# Antibody Fv variants against a Phytophthora protein

The target is an integrase zinc-binding domain-containing protein from Phytophthora.

Target sequence: MDLRDEIVSAYADDAVYTGIVAYLRAPSDEILGALSRNTRNQIDRYHLDGDLLCYNIDKFDAPRVVVPNDDDLRARIIHEFHDSPMGAHLGREKTFAAVSRDFFWPHMYKWVRKWVRTCDTCQ

Starting Fv, numbered sequentially along each chain: VH: EVQLVESGAEVKKPGSSVKVSCKASGGTFSSYTISWVRQAPGQGLEWMGRILPMLGLARYAQKFQGRVTITADESTSTAYMELSSLRSEDTAVYYCARPLSASNPYALAYWGQGTTVTVSS VL: QSALTQPASVSGSLGQSVTISCTGTSSDFGNLEQVSWYQQHPGKAPNLMIYDTNRFSGVSNRFSGSKSGNTASLTISGLQAEDEADYYCSSAINPTSLVFGGGTKLTVL

A model of the two together, with the target as the first chain:
């Protein structure tokens, strides 16, 4: 299964993003009111690109694909972008920069930092 | 040994479209962006856009927004660039290129052989 | 016009050194980011030479890259006949986009 398909499938099982996707597909005051206050405050930052949920960190920069709260999925993404041209593993700042170029999820820097600290393949 | 092999030369009429393919081998496809770069006769290199195959998500240079569509097929490790509403100034060699690493998409280390597209009436 | 400015041509004699500049405009982006240099011989695809300040695998130590503010430089020492080619710089305009300089034709005298 492609990573895109896994991400899309995982929105339905995510408590926050299932609501955001439902709202974006069929906007209504009822669905909007059911979202948390934090989500409502941020709702204008979200849009759909087909089935992918996207997030605007900055309106002048490209949107990021939202990755649902799935530990394995997020870890696999971090792993894909951790490597350097010399085969050496990147530090947390460079890994974060690489992942954040196309992806978004809450507290992503903390996730990357934790992953890098526990990277057993840094030998 | 990463290799990028592009489709053959094309001759097109103004107003038509062209779709160039770029088949990658010798490495992971899904996590490396594929950029498309063109070069008109006697002119410099011009970045057109890129795609991240794992997301199927393309980004385009402003000049080409609305005329170019970049796609990728992970099952065949192939990227595509389609340029529509062709004009004579679109006559160029079209390259696909892959970066050195997934973490640094700016250093285009591997290039296709180039596809010549000629637009003439 | 490219957002990155390079001289149209430079020349140098065998064994000498030349420097090719690549200057960005501050109005389009800040300091140059993720600068790379490419060599292109006639009829061939470009070859990556320098990324940031690192030489790509197999590139002679006669080639070196440097950057200061909005200007990046490629220096080629000990010029050889095969160094005669077109040279391009590239830079990130934003995290997802790339731009090339207009190119510099190097003639070896």
């Amino acid at each position: 299964m492609d990573l895109r398909d896994e991400i899309v499938s995982a929105y339905a099982d995510d408590a926050v993003y299932t609501g955001i996707v439902a709202y974006l597909r069929a906007p209504s005051d009822e669905i909007l009111g059911a979202l948390s206050r934090n989500t409502r405050n941020q709702i204008d930052r979200y849009h759909l690109d087909g089935d992918l949920l996207c997030y605007n960190i900055d309106k002048f920069d490209a949107p990021r694909v939202v990755v649902p709260n799935d530990d394995d999925l997020r870890a696999r993404i971090i792993h894909e972008f951790h490597d350097s041209p010399m085969g050496a593993h990147l530090g947390r700042e460079k890994t974060f920069a690489a992942v954040s170029r196309d992806f978004f999820w809450p507290h992503m820097y903390k996730w990357v930092r934790k992953w890098v600290r526990t990277c057993d393949t840094c030998q | 040994e990463v290799q990028l092999v592009e489709s053959g030369a094309e001759v097109k009429k103004p107003g038509s479209s062209v779709k160039v393919s770029c088949k990658a081998s010798g490495g992971t496809f899904s996590s490396y962006t594929i950029s498309w770069v063109r070069q008109a006769p006697g002119q410099g290199l011009e970045w057109m856009g890129r795609i991240l195959p794992m997301l199927g998500l393309a980004r385009y240079a402003q000049k080409f927004q609305g005329r170019v569509t970049i796609t990728a097929d992970e099952s065949t490790s192939t990227a595509y660039m389609e340029l529509s509403s062709l004009r004579s100034e679109d006559t160029a060699v079209y390259y696909c290129a892959r970066p050195l690493s997934a973490s640094n998409p700016y250093a285009l280390a591997y290039w296709g052989q180039g596809t010549t597209v000629t637009v003439s009436s | 016009q490219s957002a990155l400015t390079q001289p149209a041509s430079v020349s140098g004699s065998l064994g000498q050194s030349v420097t090719i500049s690549c200057t960005g405009t501050s109005s389009d982006f800040g300091n140059l980011e993720q600068v790379s240099w490419y060599q292109q011989h006639p009829g061939k695809a470009p070859n990556l030479m320098i990324y940031d300040t690192n030489r790509f695998s197999g590139v002679s130590n006669r080639f070196s890259g440097s950057k200061s503010g909005n200007t990046a430089s490629l220096t080629i020492s000990g010029l050889q006949a095969e160094d005669e080619a077109d040279y391009y710089c590239s830079s990130a305009i934003n995290p997802t986009s790339l731009v090339f300089g207009g190119g510099t034709k190097l003639t070896v005298l």

None of these binders has been made or assayed; structures and outcomes alike are computed.

## Design 1: heavy-chain L52→Q

Heavy-chain L52, in CDR-H2, rests against target D102. The glutamine variant is predicted to engage the target far less strongly than the starting Fv, which remains the running best. No reliable bound structure emerges, so we can only infer that this spot suits a nonpolar side chain better than an amide.

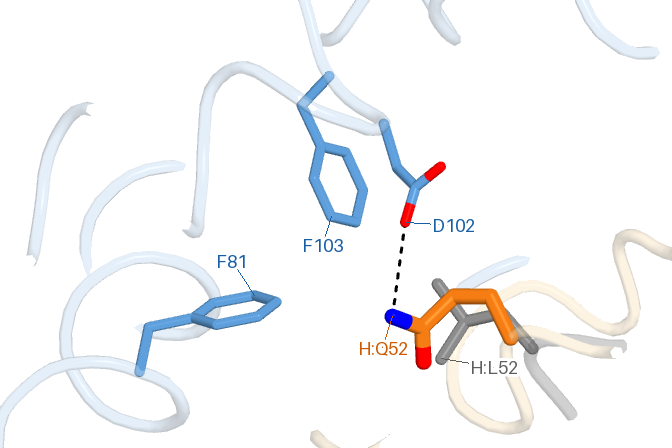
Heavy-chain L52→Q, with the old side chain gray, the new one orange, and target F81, D102 and F103 blue. Each close-up shows one of several predicted models, with close polar atoms joined by dashes; the discussion ignores those that don't recur across predictions.

## Design 2: heavy-chain R50→N

Heavy-chain R50, also in CDR-H2, forms a salt bridge with target D102. Asparagine seems to hurt predicted binding severely and is dropped. The Fv cannot be placed with confidence, plausibly because a short, neutral side chain supplies neither the reach nor the charge to pair with that aspartate.

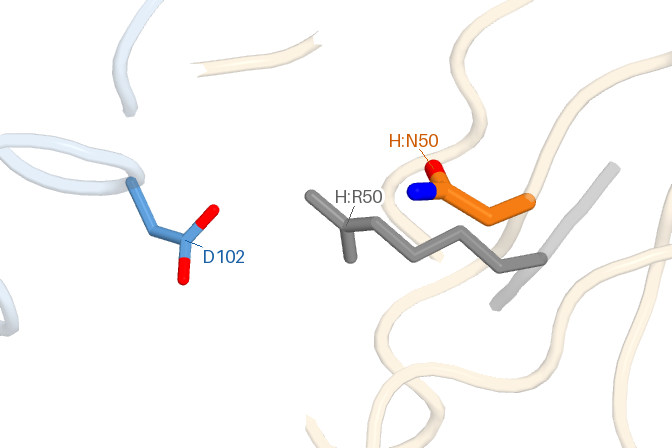
Heavy-chain R50→N beside target D102.

## Design 3: heavy-chain G56→R

Heavy-chain G56 in CDR-H2 only grazes target R4. The arginine variant is expected to bind more tightly than the running best, and takes its place. R56 forms salt bridges with target D2 and D5 and lies against R4, while heavy-chain Y106 picks up target R101. The two acidic partners probably outweigh repulsion from R4.

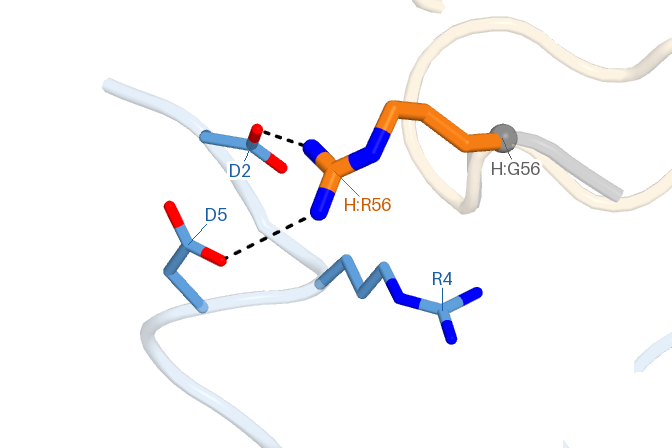
Heavy-chain G56→R with target D2, R4 and D5.

## Design 4: light-chain A92→E/N94→S

In CDR-L3, light-chain A92 has no persistent target contact, and N94 just brushes target D61. Predicted affinity improves over the running best, and both mutations carry forward. E92 makes a salt bridge with target R101, while S94 stays marginal at D61. The new charge pair is an attractive explanation, but this design cannot separate the two mutations.

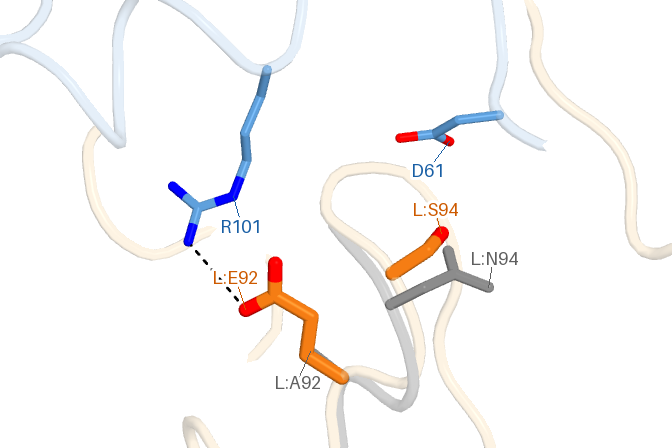
Light-chain A92→E/N94→S with target D61 and R101.

## Design 5: light-chain P95→D

Light-chain P95 in CDR-L3 leans on target R101. Relative to the running best, aspartate makes the modelled interaction neither stronger nor weaker, so proline stays. D95 finds no steady partner, light-chain T96 loses its hydrogen bond to target D61, and heavy-chain L100 leaves target P85. Heavy-chain R59 also approaches the like-charged target R64. The contacts do not explain why all this costs so little.

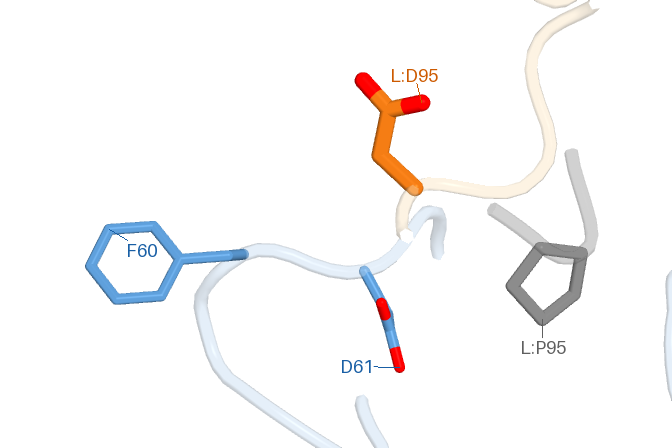
Light-chain P95→D near target F60 and D61, with the old binder superposed on the new pose.

## Design 6: heavy-chain T33→S

Heavy-chain T33 in CDR-H1 makes no stable contact with the target. Taken alone, the change to serine gives tighter predicted binding, and this becomes the running best. S33 has no steady contact either, but heavy-chain L52 now meets target F81, and light-chain T96 hydrogen-bonds to the backbone of target A62. Heavy-chain R59 loses a hydrogen bond to the backbone of target R101. The effect looks indirect; perhaps removing a methyl group lets neighbouring loops settle.

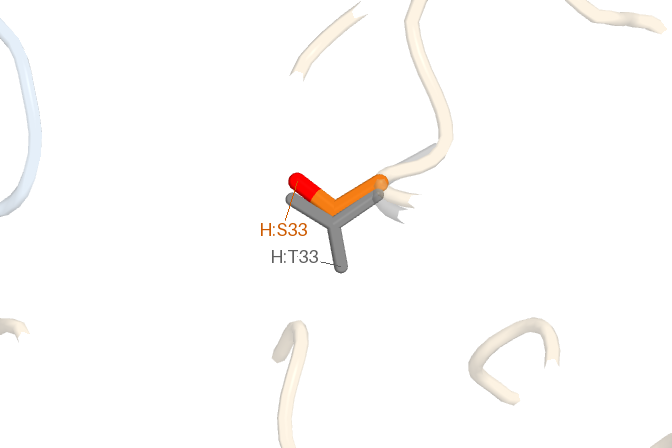
Heavy-chain T33→S, with no target residue near enough to draw.

## Design 7: heavy-chain S101→D

Heavy-chain S101 in CDR-H3 sits against target P85. The aspartate variant is computed to engage the target less strongly than the running best and is set aside.

D101 keeps that contact and hydrogen-bonds to target S84, and heavy-chain Y32 reaches target P85. However, heavy-chain L52, L100 and S103 lose their contacts with target F81, P85 and D83, respectively. Partly burying a carboxylate near the acidic D83 may cost more than a hydrogen bond returns.

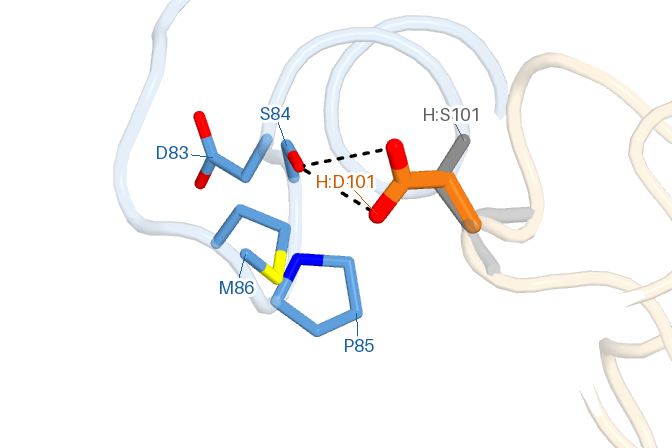
Heavy-chain S101→D with target D83, S84, P85 and M86.

## Design 8: heavy-chain L100→E

Next door, heavy-chain L100 also touches target P85. Glutamate seems not to matter for predicted binding, and the running best stands. E100 still contacts the proline, presumably through its methylene groups. Light-chain Y51 gains target M86, while heavy-chain L52 loses target F81.

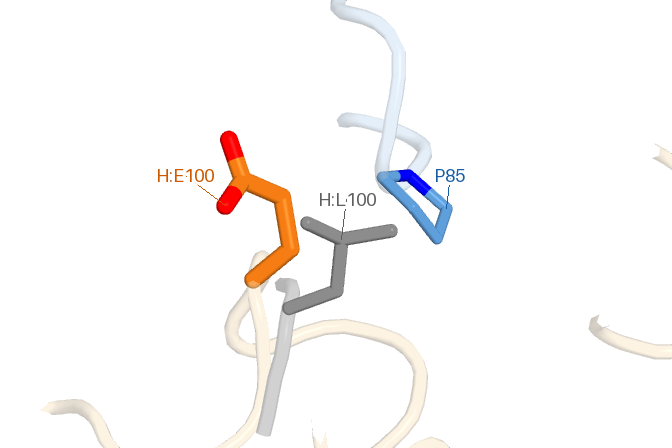
Heavy-chain L100→E beside target P85.

## Design 9: heavy-chain S103→G

Heavy-chain S103 in CDR-H3 hydrogen-bonds through its hydroxyl to the backbone of target D83, and through its own backbone to target R101. The glycine variant is expected to bind about as well as the running best, which is retained. Only the bond to R101 survives, suggesting that the hydroxyl is dispensable.

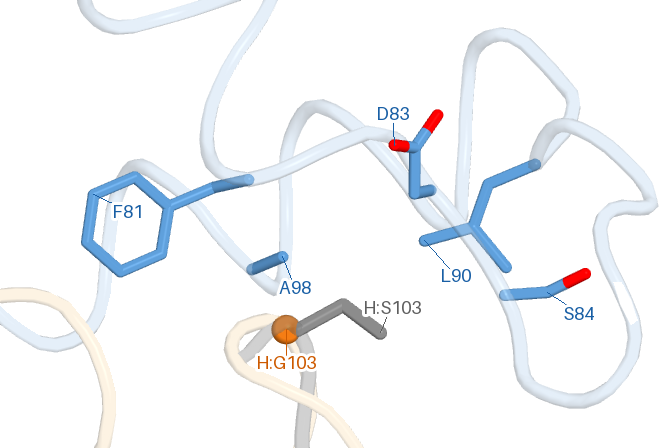
Heavy-chain S103→G with target F81, D83, S84, L90 and A98.

## Design 10: light-chain P95→I

Light-chain P95, lying against target R101, now becomes isoleucine. Predicted affinity falls below the running best, so proline again stays. I95 contacts target R64 instead, light-chain T96 loses its bond to the backbone of target A62, and heavy-chain L52 leaves target F81. Since aspartate gives up R101 without penalty, the likelier trouble is a bulky, branched side chain shifting the loop.

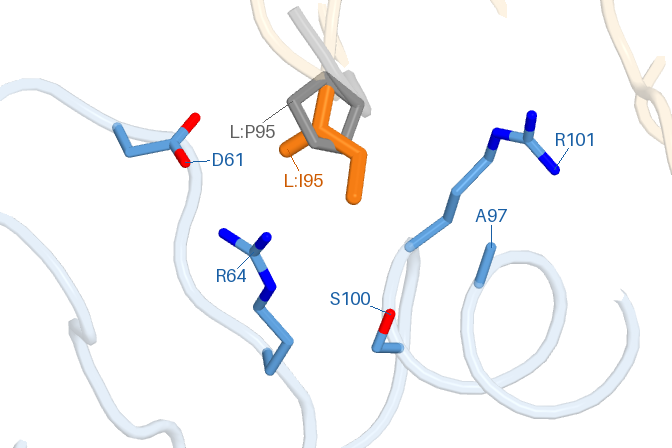
Light-chain P95→I with target D61, R64 and R101.

## Design 11: light-chain E92→Y

Light-chain E92 holds the salt bridge to target R101. Relative to the running best, tyrosine makes the modelled interaction much weaker and is rejected. Y92 scarcely reaches R101, and light-chain P95 loses its hold on that arginine too. The missing charge probably matters, and the ring's bulk may add to the damage.

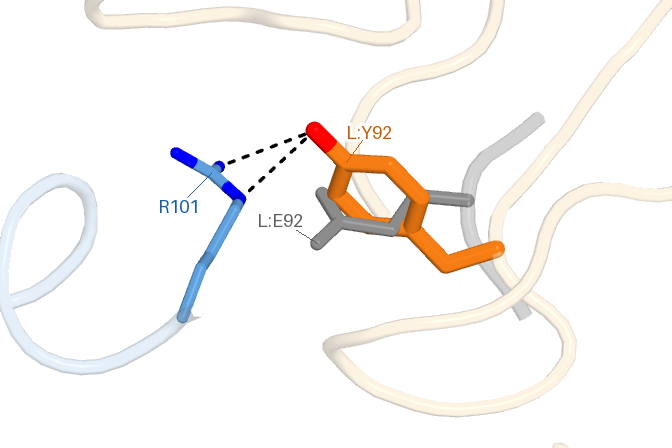
Light-chain E92→Y beside target R101.

## Design 12: heavy-chain M54→I

Heavy-chain M54 in CDR-H2 nestles against target L3 and F81 and shares a main-chain hydrogen bond with target R4. On its own, isoleucine is predicted to bind less tightly than the running best, so methionine remains. I54 keeps only L3, although heavy-chain L57 gains contacts with target V65 and D102. The shorter, β-branched side chain apparently cannot span both hydrophobic partners.

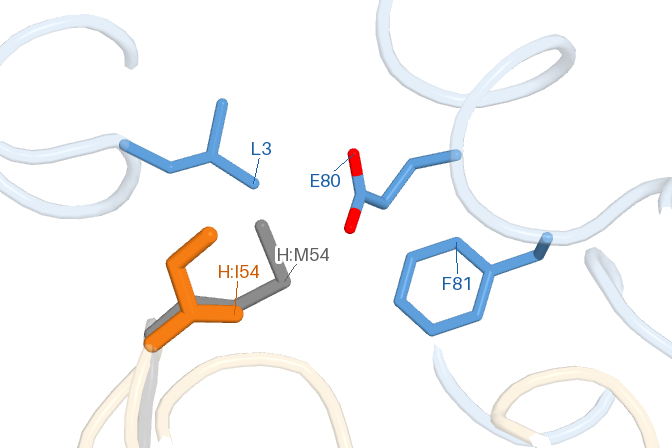
Heavy-chain M54→I with target L3, E80 and F81.

## Design 13: light-chain E92→K

Here light-chain E92, paired with target R101, becomes lysine. This variant is predicted to engage the target far less strongly than the running best and is discarded. There is no trustworthy pose to inspect, but repulsion from R101 is a natural reading. Together with tyrosine, it argues for an acid here.

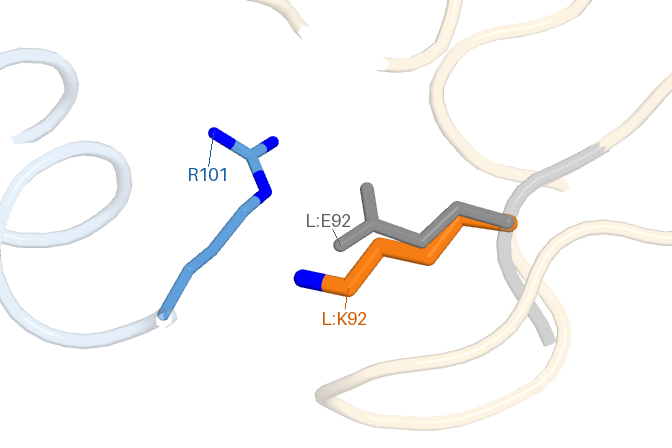
Light-chain E92→K near target R101, with the variant superposed on the earlier design's pose.

## Design 14: heavy-chain L55→M

Heavy-chain L55 in CDR-H2 contacts target L3, V65 and F103, and its backbone hydrogen-bonds to target R4. Methionine seems to make little difference to computed binding, so the running best keeps leucine.

M55 retains the hydrogen bond, V65 and F103, trading L3 for packing against target R4 and I7. Heavy-chain M54 loses its bond to target R4 and heavy-chain R56 its bridge to target D5, while heavy-chain L57 gains target V65 and D102. The patch appears to accept either hydrophobic shape.

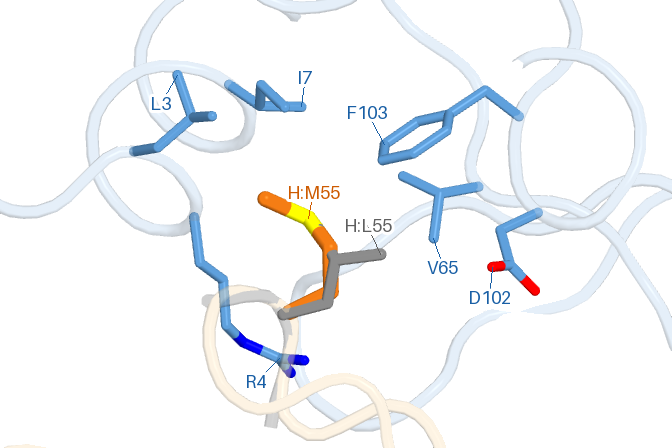
Heavy-chain L55→M with target L3, R4, I7, V65 and F103.

## Design 15: heavy-chain L55→D

The same leucine, set among target L3, V65 and F103, now becomes aspartate. This variant is expected to bind much less tightly than the running best and is not kept. Its placement is uncertain, but burying a charge in a hydrophobic patch is a likely cause, consistent with methionine being tolerated.

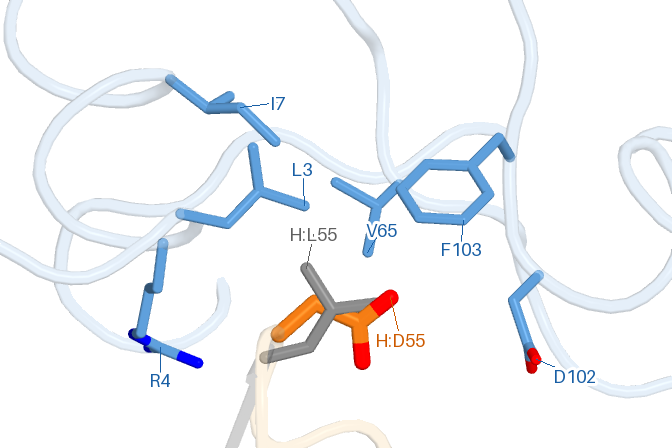
Heavy-chain L55→D near target L3, V65 and F103, with the variant superposed on the earlier design's pose.

## The overall best design

Design 6 is the best of the series, combining heavy-chain T33→S/G56→R with light-chain A92→E/N94→S. It is predicted to bind far better than the starting Fv, with a confidently modelled interface.

Final sequence: VH: EVQLVESGAEVKKPGSSVKVSCKASGGTFSSYSISWVRQAPGQGLEWMGRILPMLRLARYAQKFQGRVTITADESTSTAYMELSSLRSEDTAVYYCARPLSASNPYALAYWGQGTTVTVSS VL: QSALTQPASVSGSLGQSVTISCTGTSSDFGNLEQVSWYQQHPGKAPNLMIYDTNRFSGVSNRFSGSKSGNTASLTISGLQAEDEADYYCSSEISPTSLVFGGGTKLTVL

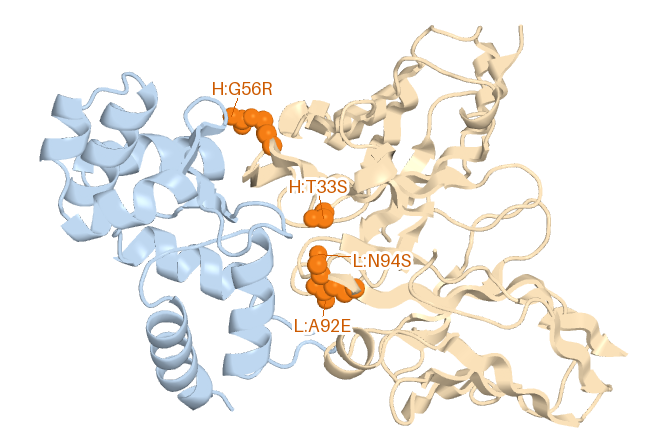
The final complex, with the target pale blue, the binder pale orange, and side chains that differ from the start as orange spheres.

## What this target wants from a binder

The predictions favor a CDR-H2 with a hydrophobic centre flanked by arginines. Heavy-chain L52, M54 and L55 cover target L3, V65, F81 and F103, with methionine's reach preferred at 54 and either leucine or methionine serving at 55. Heavy-chain R50 and R59 pair with target D102, and heavy-chain R56 with target D2 and D5.

They also favor glutamate at light-chain 92, opposite target R101, and serine over threonine at heavy-chain 33. Light-chain S94 and T96 add hydrogen bonds to target D61 in the final model, though their individual worth is untested. Heavy-chain 100 and 103 look more forgiving.

The changes to avoid are a polar residue at heavy-chain 52, aspartate at heavy-chain 55 or 101, isoleucine at heavy-chain 54 or light-chain 95, and loss of the complementary charge at heavy-chain 50 or light-chain 92.